Designing an antibody Fv against a manganese transport regulator

The target is a manganese transport regulator from Alkalibaculum, possibly just one domain of the protein. The site is a helical surface where charged side chains lie among leucines and aromatic rings.

Target sequence: MDCNEYYTFNNYMSEKDMSATEEDYIEMIYRLCEKNNGHTRVNDIAHLLHVKPPSVTKMVKKLKDLNIVDYKKYGCIQLTKKGMETGRLLVYRHNVIKRFLTLLQVRGDIHQETEKIEHTINKNTLRGIEKFVLFFEHNPEKLDEFLSYTNQIETSPNENIEGKE

Starting antibody variable domains: VH: QVQLVQSGAEVKKPGSSVKVSCKASGGSLYLYAVSWVRQAPGQGLEWMGRIVTFFDETNYAQKFQGRVTITADKSTSTAYMELSSLRSEDTAVYYCARSSDGDFLFLAYLAYWGQGTLVTVSS VL: DIQMTQSPSSVSASVGDRVTITCRASQGISNQLAWYQQTPGKAPKLLIYAASNLQSGVPSRFSGSGSGTDFTLTISSLQPEDFATYYCQQNLRVPATFGPGTKVDIK

Here is the predicted structure of the unmutated complex.
Amino acid sequence: MDCNEYYTFNNYMSEKDMSATEEDYIEMIYRLCEKNNGHTRVNDIAHLLHVKPPSVTKMVKKLKDLNIVDYKKYGCIQLTKKGMETGRLLVYRHNVIKRFLTLLQVRGDIHQETEKIEHTINKNTLRGIEKFVLFFEHNPEKLDEFLSYTNQIETSPNENIEGKE
Amino acid sequence: QVQLVQSGAEVKKPGSSVKVSCKASGGSLYLYAVSWVRQAPGQGLEWMGRIVTFFDETNYAQKFQGRVTITADKSTSTAYMELSSLRSEDTAVYYCARSSDGDFLFLAYLAYWGQGTLVTVSS
Amino acid sequence: DIQMTQSPSSVSASVGDRVTITCRASQGISNQLAWYQQTPGKAPKLLIYAASNLQSGVPSRFSGSGSGTDFTLTISSLQPEDFATYYCQQNLRVPATFGPGTKVDIK
């Protein structure tokens, strides 16, 4: 009852106790495990995240205490069922936000902006964003209308949006 | 590989209800669309509805609205379809199906199928 | 609801033949179409998703094409295990309707 009920995916998304750094590790471990037949190693994680192996070892121990990963023999790291589900959702969240910013034609570094936003989005907001994204991805004529409209705003004297209050 | 195992065949009287279960092994249902599709003898496939448990979203075909209820139990990795007020026309094989491991939450291309459950409605 | 039609309703063919099945949606569905194969007494099997993408484990003799309202499944060289019924399904809007099926029989 206790842990199983409170480890629903809603709990994962509402787990404000999980830091952005912890989420980045889980997402990266998930991606590495997909490449390596379900496992990874401290050195692979350290290389990808550009951190030192002792830092990775500390975080992996913390993630083990959270039931996200297991240590296996010979230094292999595997995701638990909870870890797989969490990682998959973190990758899904990242991709939805990246697609959203891409559709909006946001200037600047899309990857960096995705990283800034993704850790603050709740489940319902993420779903709303995804529906928006899918509507335009599947209806390119509507996207063209939207982009034409935004060009009209920019070319009309829409004074003081950039300049002032 | 995920496998979907459905409950066994049932014989029902008109006016009663049936509840078919669909249990996942080797994988999960919670983060995926689970759809229910039926096939009357000698007929084509008919989409009944779906659930996306993570978002608490269900959708039903208009034809079944008010008679069908689709639910899921995360702890047992089992989905259920209940059809009420049964008629002879509801005699069919009922399938559950789960979306693929790829784009897992929205567009339910039905990658994994249960073996089907024959429901026979006769007086 | 989006209605799906298929043509032909059945076809008789020999091993080695090229078989083409068409599917039409009553309104535009972009590339949101899947093809399924069903042999008698078995559950359907996903062949093609997003109109043209081959599902893992499906032989390359199967291909899909189309966008909008008109879609085609092609079997380039029919094999004995390909004698089955083929269904299209749109996946853009709920209800995710199926076509009526095309039966491919041995000649």
């Amino acid at each position: 009852m206790d842990c199983n009920e409170y480890y629903t995916f809603n709990n994962y998304m509402s787990e404000k106790d999980m830091s952005a750094t912890e989420e980045d590790y889980i997402e990266m471990i998930y991606r590495l495990c997909e490449k390596n037949n379900g496992h990874t190693r401290v050195n692979d994680i350290a290389h990808l995240l550009h951190v030192k192996p002792p830092s990775v070892t500390k975080m992996v121990k913390k993630l083990k205490d959270l039931n996200i990963v297991d240590y296996k023999k010979y230094g292999c790291i595997q995701l638990t069922k909870k870890g797989m589900e969490t990682g998959r959702l973190l990758v899904y969240r990242h991709n939805v936000i990246k697609r959203f910013l891409t559709l909006l034609q946001v200037r600047g570094d899309i990857h960096q902006e995705t990283e800034k936003i993704e850790h603050t989005i709740n489940k319902n907001t993420l779903r709303g964003i995804e529906k928006f994204v899918l509507f335009f991805e599947h209806n390119p004529e509507k996207l063209d209308e939207f982009l034409s409209y935004t060009n009209q705003i920019e070319t009309s004297p829409n004074e003081n949006i950039e300049g002032k209050e | 590989q995920v496998q979907l195992v459905q409950s066994g065949a049932e014989v029902k009287k008109p006016g009663s209800s049936v509840k078919v279960s669909c249990k996942a092994s080797g994988g999960s249902l919670y983060l995926y669309a689970v759809s229910w599709v039926r096939q009357a003898p000698g007929q084509g496939l008919e989409w009944m509805g779906r659930i996306v448990t993570f978002f608490d979203e269900t959708n039903y075909a208009q034809k079944f609205q008010g008679r069908v209820t689709i639910t899921a139990d995360k702890s047992t990795s089992t989905a259920y379809m209940e059809l009420s007020s049964l008629r002879s026309e509801d005699t069919a094989v009922y399938y559950c199906a789960r979306s693929s491991d790829g784009d897992f939450l929205f567009l339910a291309y039905l990658a994994y199928w249960g073996q089907g459950t024959l429901v026979t409605v006769s007086s | 609801d989006i209605q799906m039609t298929q043509s032909p309703s059945s076809v008789s063919a020999s091993v080695g033949d090229r078989v083409t099945i068409t599917c039409r949606a009553s309104q535009g569905i972009s590339n949101q179409l899947a093809w399924y194969q069903q042999t008698p007494g078995k559950a359907p099997k996903l062949l093609i998703y997003a109109a043209s993408n081959l599902q893992s484990g499906v032989p390359s003799r199967f291909s899909g094409s189309g966008s909008g309202t008109d879609f085609t499944l092609t079997i380039s060289s029919l094999q004995p295990e390909d004698f089955a019924t083929y269904y299209c399904q749109q996946n853009l809007r709920v209800p995710a309707t199926f076509g009526p099926g095309t039966k491919v029989d041995i000649k």

Heavy-chain residues are prefixed H: and light-chain residues L:, numbered sequentially along each chain rather than by an antibody convention. Residues without a prefix belong to the target. All structures and binding effects here are computed, and none has been tested by experiment.

At the outset, CDR-H1 lies against Glu85, Arg88 and Leu89, CDR-H2 and CDR-H3 both reach Arg127, and the light chain meets His138. Each variant is compared with the incumbent, the best design so far.

1. What happens when H:Leu31Phe, H:Asp101Asn and H:Phe104Tyr are made together? In CDR-H1, H:Leu31 rests against Glu85 and Leu89, while in CDR-H3, H:Asp101 grazes Arg88 and H:Phe104 grazes Tyr92. Result: The variant ranks far lower and is dropped. Its model has no reliable binding position, so there are no new contacts to interpret. Added bulk or the loss of a charge near Arg88 could be responsible, but the swaps cannot be separated.

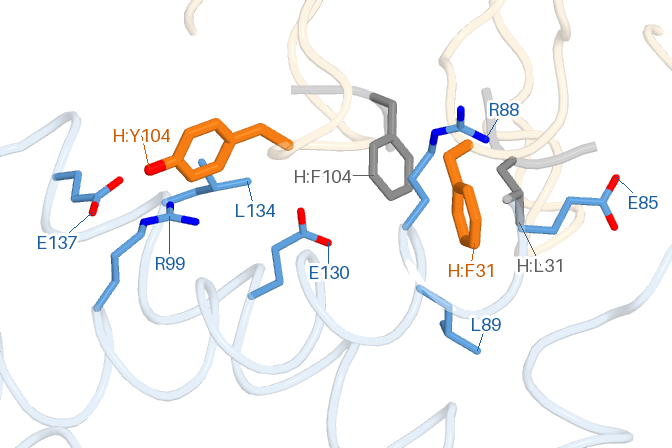
H:Leu31Phe and H:Phe104Tyr are shown with Glu85, Arg88, Leu89, Arg99 and Leu134, with old side chains gray, new ones orange and target residues blue. The close-ups each come from a single predicted structure, whose polar contacts are dashed; the text goes by what most predictions agree on, which may be fewer bonds.

2. How does the design respond to H:Tyr30Phe, H:Asp56Asn and H:Leu107Arg? H:Asp56 in CDR-H2 forms a salt bridge with Lys123; the other two, in CDR-H1 and CDR-H3, have no lasting contact. Result: Computed binding is essentially unchanged, and the incumbent stays. The antibody shifts, H:Phe30 settles against Tyr7, Tyr12 and Glu85, and H:Arg107 brushes His138. The salt bridge disappears, as does the contact of H:Phe106 with Arg127, so gains and losses may cancel.

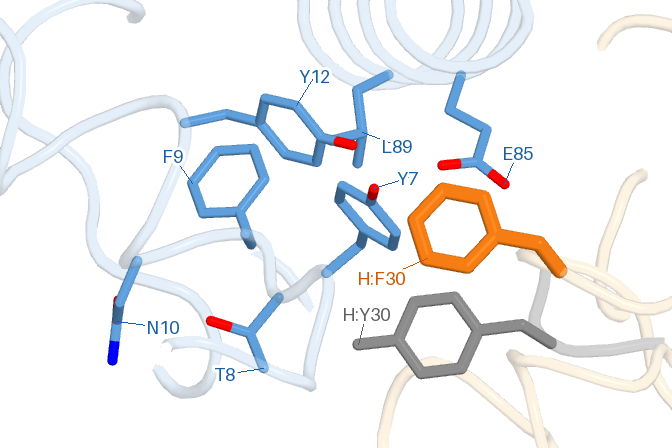
H:Tyr30Phe is shown with Tyr7, Tyr12, Glu85 and Leu89.

3. What about H:Val52Ile and H:Phe55Tyr in CDR-H2, with L:Leu92Ile in CDR-L3? H:Val52 makes no consistent contact, H:Phe55 lies against Tyr92, Lys123 and Arg127, and L:Leu92 touches His138. Result: The combination is predicted to strengthen binding and becomes the incumbent. H:Tyr55 stays against Lys123 and Arg127 and hydrogen-bonds to Glu130. H:Ile52 just reaches Arg127, while L:Ile92 loses contact. Elsewhere, H:Asp101 gains a salt bridge with Arg88 and H:Glu57 loses one with Lys131. The new hydroxyl is a plausible contributor, though this variant alone cannot assign credit.

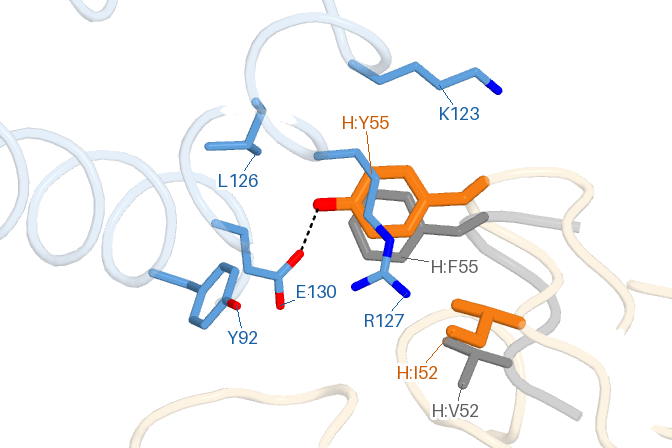
H:Phe55Tyr and H:Val52Ile are shown with Tyr92, Lys123, Arg127 and Glu130.

4. Where do H:Glu57Leu, H:Phe104Met and H:Phe106Ala take the design? H:Glu57 in CDR-H2 pairs with Arg127. In CDR-H3, H:Phe104 now covers Tyr92, Val96, Arg99, Glu130, Val133 and Leu134, and H:Phe106 meets Tyr92 and Glu130. Result: The variant ranks about level with the incumbent, which is retained. H:Leu57 only skims Arg127, H:Met104 touches Tyr92 and makes a backbone hydrogen bond with Glu130, and H:Ala106 meets Leu134. New contacts between H:Leu31 and Arg88, and relief of the like-charge approach of H:Arg50 to Arg127, may offset the lost salt bridge and rings.

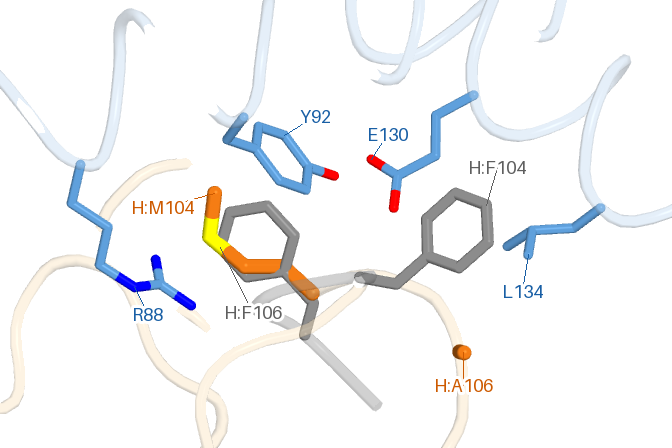
H:Phe104Met and H:Phe106Ala are shown with Arg88, Tyr92, Glu130 and Leu134, the old binder overlaid on the new pose.

5. What does L:Gln32Leu do on its own? This CDR-L1 glutamine lies against His138 and hydrogen-bonds to it. Result: Computed binding goes up, and the swap is carried forward. L:Leu32 keeps the packing without the hydrogen bond. The antibody repositions, bringing H:Leu31 against Arg88 and taking H:Phe104 off Tyr92 and Val96. A nonpolar side chain may suit the histidine ring because it covers it without the cost of stripping water from an amide.

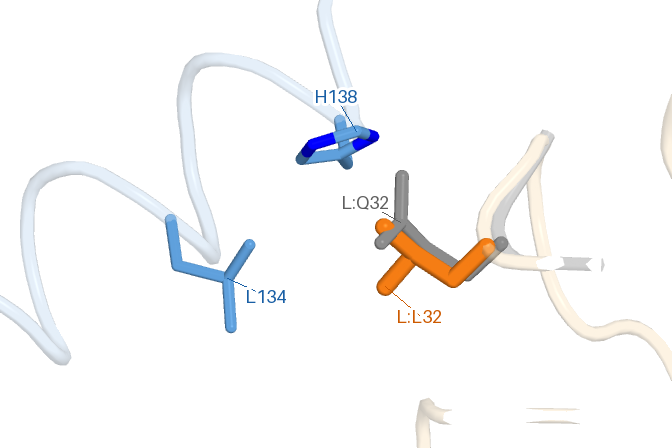
L:Gln32Leu is shown with Leu134 and His138.

6. How do H:Tyr32Ser, H:Phe54Gln and H:Asp103Glu fare? H:Tyr32 in CDR-H1 leans on Arg88. H:Phe54 in CDR-H2 contacts Leu89 and Lys123, with a backbone hydrogen bond to the lysine, and H:Asp103 in CDR-H3 has a backbone hydrogen bond with Arg99. Result: These swaps are predicted to weaken binding greatly and are discarded. H:Ser32 makes no stable contact, and H:Gln54 keeps only Leu89. H:Glu103 gains a salt bridge with Arg99, but that probably cannot repay the removal of both aromatic rings.

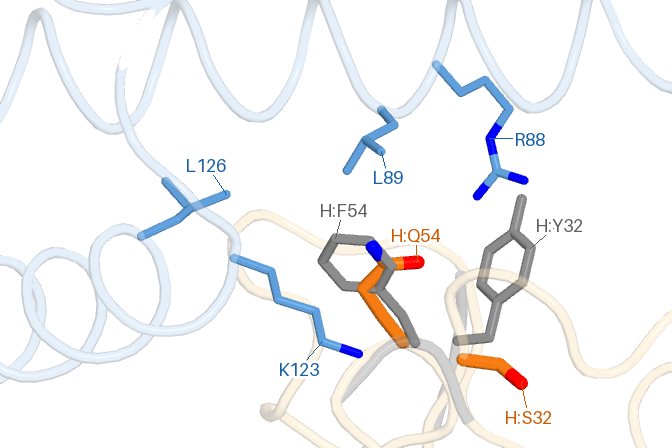
H:Phe54Gln and H:Tyr32Ser are shown with Arg88, Leu89, Lys123 and Leu126.

7. What follows from H:Phe104Ser alone? The ring sits against Arg99, Glu130, Val133 and Leu134. Result: Predicted binding holds steady, so the incumbent remains. H:Ser104 hydrogen-bonds to Glu130 and still touches Leu134. As the antibody shifts, H:Phe54 and H:Tyr55 reach Leu126 and H:Glu57 regains Lys131, although H:Ser28 loses its hydrogen bond to Glu85. Rearrangement seems to compensate for the ring, so a residue with many contacts need not be indispensable.

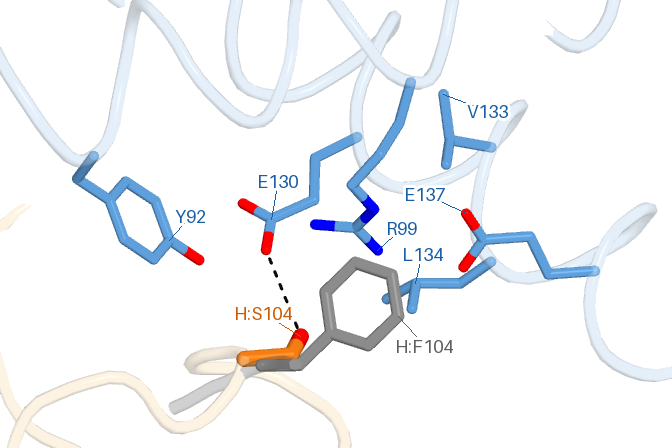
H:Phe104Ser is shown with Arg99, Glu130, Val133 and Leu134.

8. What is the effect of H:Tyr32Arg? The tyrosine ring lies against Arg88. Result: Computed binding goes down, and the tyrosine stays. H:Arg32 leaves Arg88 and only grazes Tyr92; in the light chain, L:Leu32 gains Leu134 while L:Ser30 comes off His138. An aromatic ring is a good partner for arginine, whereas another positive charge would tend to repel it. Serine also lost this contact, which suggests that the ring itself matters.

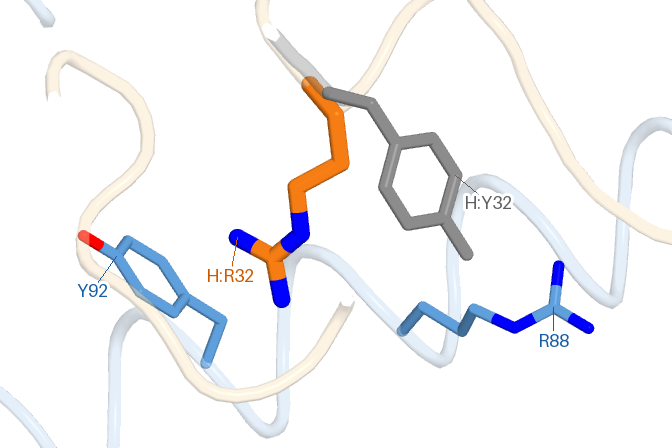
H:Tyr32Arg is shown with Arg88 and Tyr92.

9. What does a negative charge do in CDR-H3, through H:Leu107Glu? The leucine makes only glancing contact with Leu134. Result: The ranking hardly moves, and the swap is not kept. In a shifted pose, H:Glu107 forms a salt bridge with Arg99, hydrogen-bonds to His138 and lies against Leu134. It also approaches the like-charged Glu137. That repulsion, with the cost of shedding water from a carboxylate, may cancel the gains.

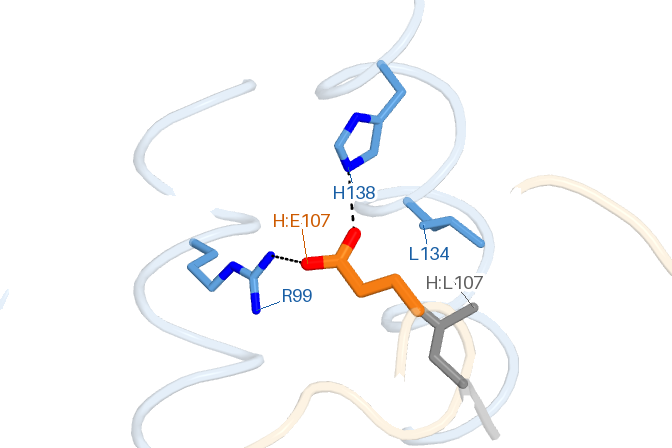
H:Leu107Glu is shown with Arg99, Leu134 and His138.

10. How does the interface take H:Glu57Trp, H:Leu105Lys and L:Asn31Ser? H:Glu57 pairs with Arg127, H:Leu105 in CDR-H3 has packing and a backbone hydrogen bond with Tyr92, and L:Asn31 in CDR-L1 hydrogen-bonds to His138. Result: This variant ranks much lower and is set aside. No dependable model of the complex emerges, so contacts cannot explain the fall. A bulky tryptophan or a lysine on a hydrophobic patch could be disruptive, but neither is isolated.

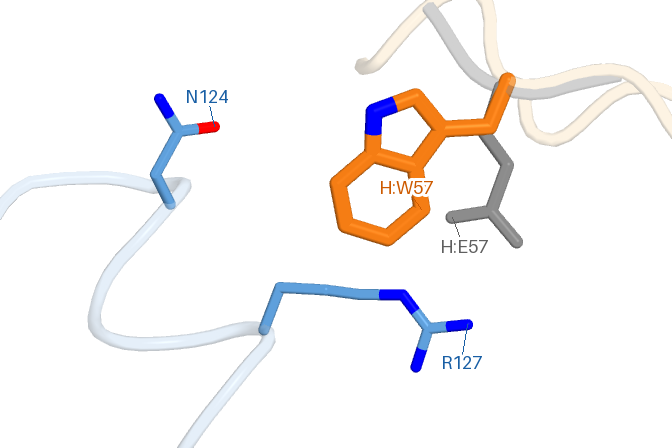
H:Glu57Trp is shown with Asn124 and Arg127, the variant overlaid on the earlier design's pose.

11. How does L:Leu32His compare? The leucine packs against His138. Result: The swap is predicted to weaken binding, so leucine remains. L:His32 both touches and hydrogen-bonds to His138, while L:Ser30 loses its packing there. Glutamine and histidine each offer a hydrogen bond, yet both rank below leucine, suggesting that nonpolar cover is worth more at this position.

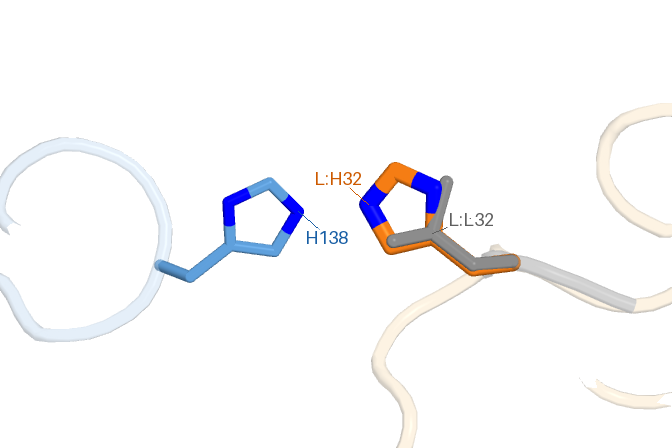
L:Leu32His is shown with His138, the old binder overlaid on the new pose.

12. What happens with H:Tyr55Phe, which restores the starting residue? The tyrosine rests against Lys123, Arg127 and Glu130 and hydrogen-bonds to the glutamate. Result: Computed binding goes down sharply, and the incumbent stands. H:Phe55 keeps Lys123 and Arg127 but loses Glu130. The antibody moves, and H:Leu105 loses its backbone hydrogen bond to Tyr92. Only a hydroxyl has been removed, so its bond to Glu130 probably helps hold the wider interface in place. This supports a role for the tyrosine in variant 3.

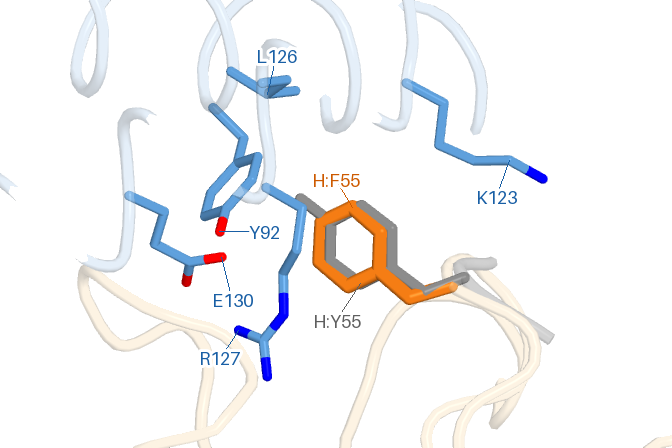
H:Tyr55Phe is shown with Tyr92, Lys123, Arg127 and Glu130.

13. What comes of H:Phe54Asn, H:Phe106Leu and L:Ser30Thr? H:Phe54 contacts Leu89 and Lys123, H:Phe106 spans Arg127, Glu130 and Leu134, and L:Ser30 in CDR-L1 touches and hydrogen-bonds to His138. Result: The variant falls far below the incumbent and is not adopted. H:Asn54 scarcely reaches its partners and loses the backbone hydrogen bond to Lys123. H:Leu106 keeps the old contacts and adds Lys131, while L:Thr30 retains only packing. Suspicion falls on H:Phe54, also replaced by an amide in variant 6, though neither variant changes it alone.

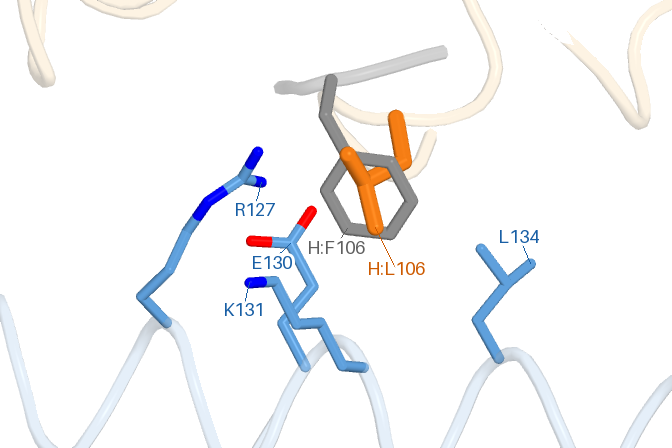
H:Phe106Leu is shown with Arg127, Glu130, Lys131 and Leu134.

14. What does H:Asp103Val change? The aspartate is linked to Arg99 by a backbone hydrogen bond. Result: Predicted binding weakens, so aspartate is retained. H:Val103 loses that bond and just brushes Tyr92. H:Leu107 gains packing on Leu134, while L:Ser30 loses it on His138. Valine has the same backbone groups, so the effect may be indirect: its branched side chain could alter the loop, and it offers no negative charge near Arg99.

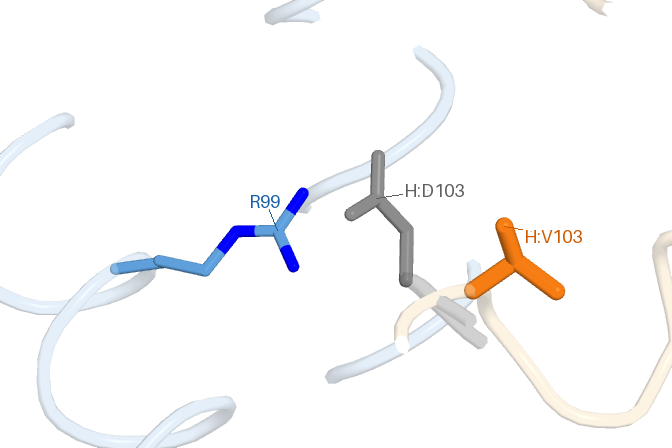
H:Asp103Val is shown with Arg99.

15. What happens when H:Leu31Gly removes a side chain? The leucine lies against Arg88 and Leu89, with a backbone hydrogen bond to Arg88. Result: The variant ranks higher and becomes the incumbent. H:Gly31 keeps the backbone bond, while H:Ser28 gains packing on Glu85 and both H:Tyr30 and H:Leu105 come against Leu89. Glycine's small size and flexibility probably let these residues settle closer. That would fit the poor showing of the variant with phenylalanine here, although it carried other swaps.

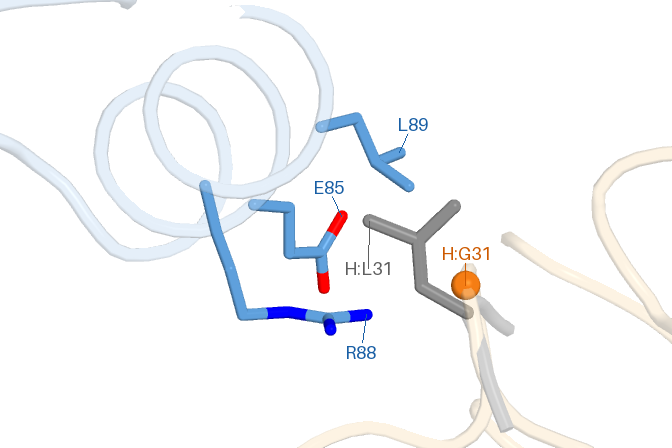
H:Leu31Gly is shown with Glu85, Arg88 and Leu89.

The best design overall carries H:Leu31Gly, H:Val52Ile, H:Phe55Tyr, L:Gln32Leu and L:Leu92Ile. It ranks far higher than the start, and its predicted interface is of moderate confidence.

Final sequences: VH: QVQLVQSGAEVKKPGSSVKVSCKASGGSLYGYAVSWVRQAPGQGLEWMGRIITFYDETNYAQKFQGRVTITADKSTSTAYMELSSLRSEDTAVYYCARSSDGDFLFLAYLAYWGQGTLVTVSS VL: DIQMTQSPSSVSASVGDRVTITCRASQGISNLLAWYQQTPGKAPKLLIYAASNLQSGVPSRFSGSGSGTDFTLTISSLQPEDFATYYCQQNIRVPATFGPGTKVDIK

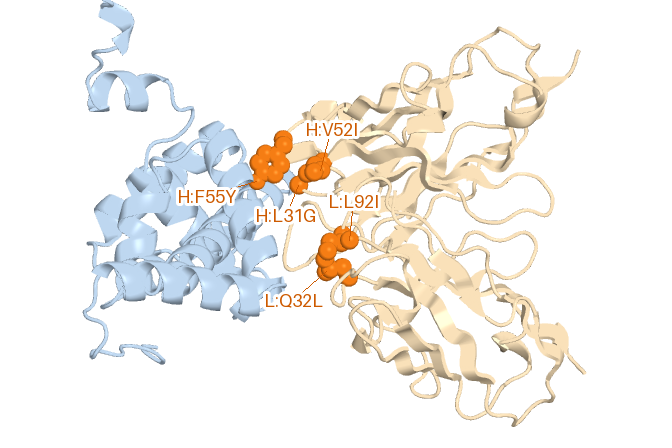
The whole final complex is shown with the target pale blue, the binder pale orange and side chains that differ from the start as orange spheres.

What does this target want from a binder? The predictions favor H:Tyr55, with its ring against Lys123 and Arg127 and its hydroxyl on Glu130, and nonpolar L:Leu32 against His138. Around Arg88 they favor a compact H:Gly31 and an aromatic H:Tyr32, and near Arg99 they prefer H:Asp103 to valine. H:Phe54 on Leu89 and Lys123, H:Leu105 on Leu89 and Tyr92, and H:Asp101 paired with Arg88 also look worth keeping, though that evidence comes from combined swaps.

H:Phe104 and H:Leu107 tolerate some replacements without predicted gain. The models argue against removing the H:Tyr55 hydroxyl, placing a positive charge at H:32, or using glutamine or histidine at L:32, and less certainly against a polar amide at H:54. An added hydrogen bond or salt bridge is favored only when the surrounding packing and charges suit it.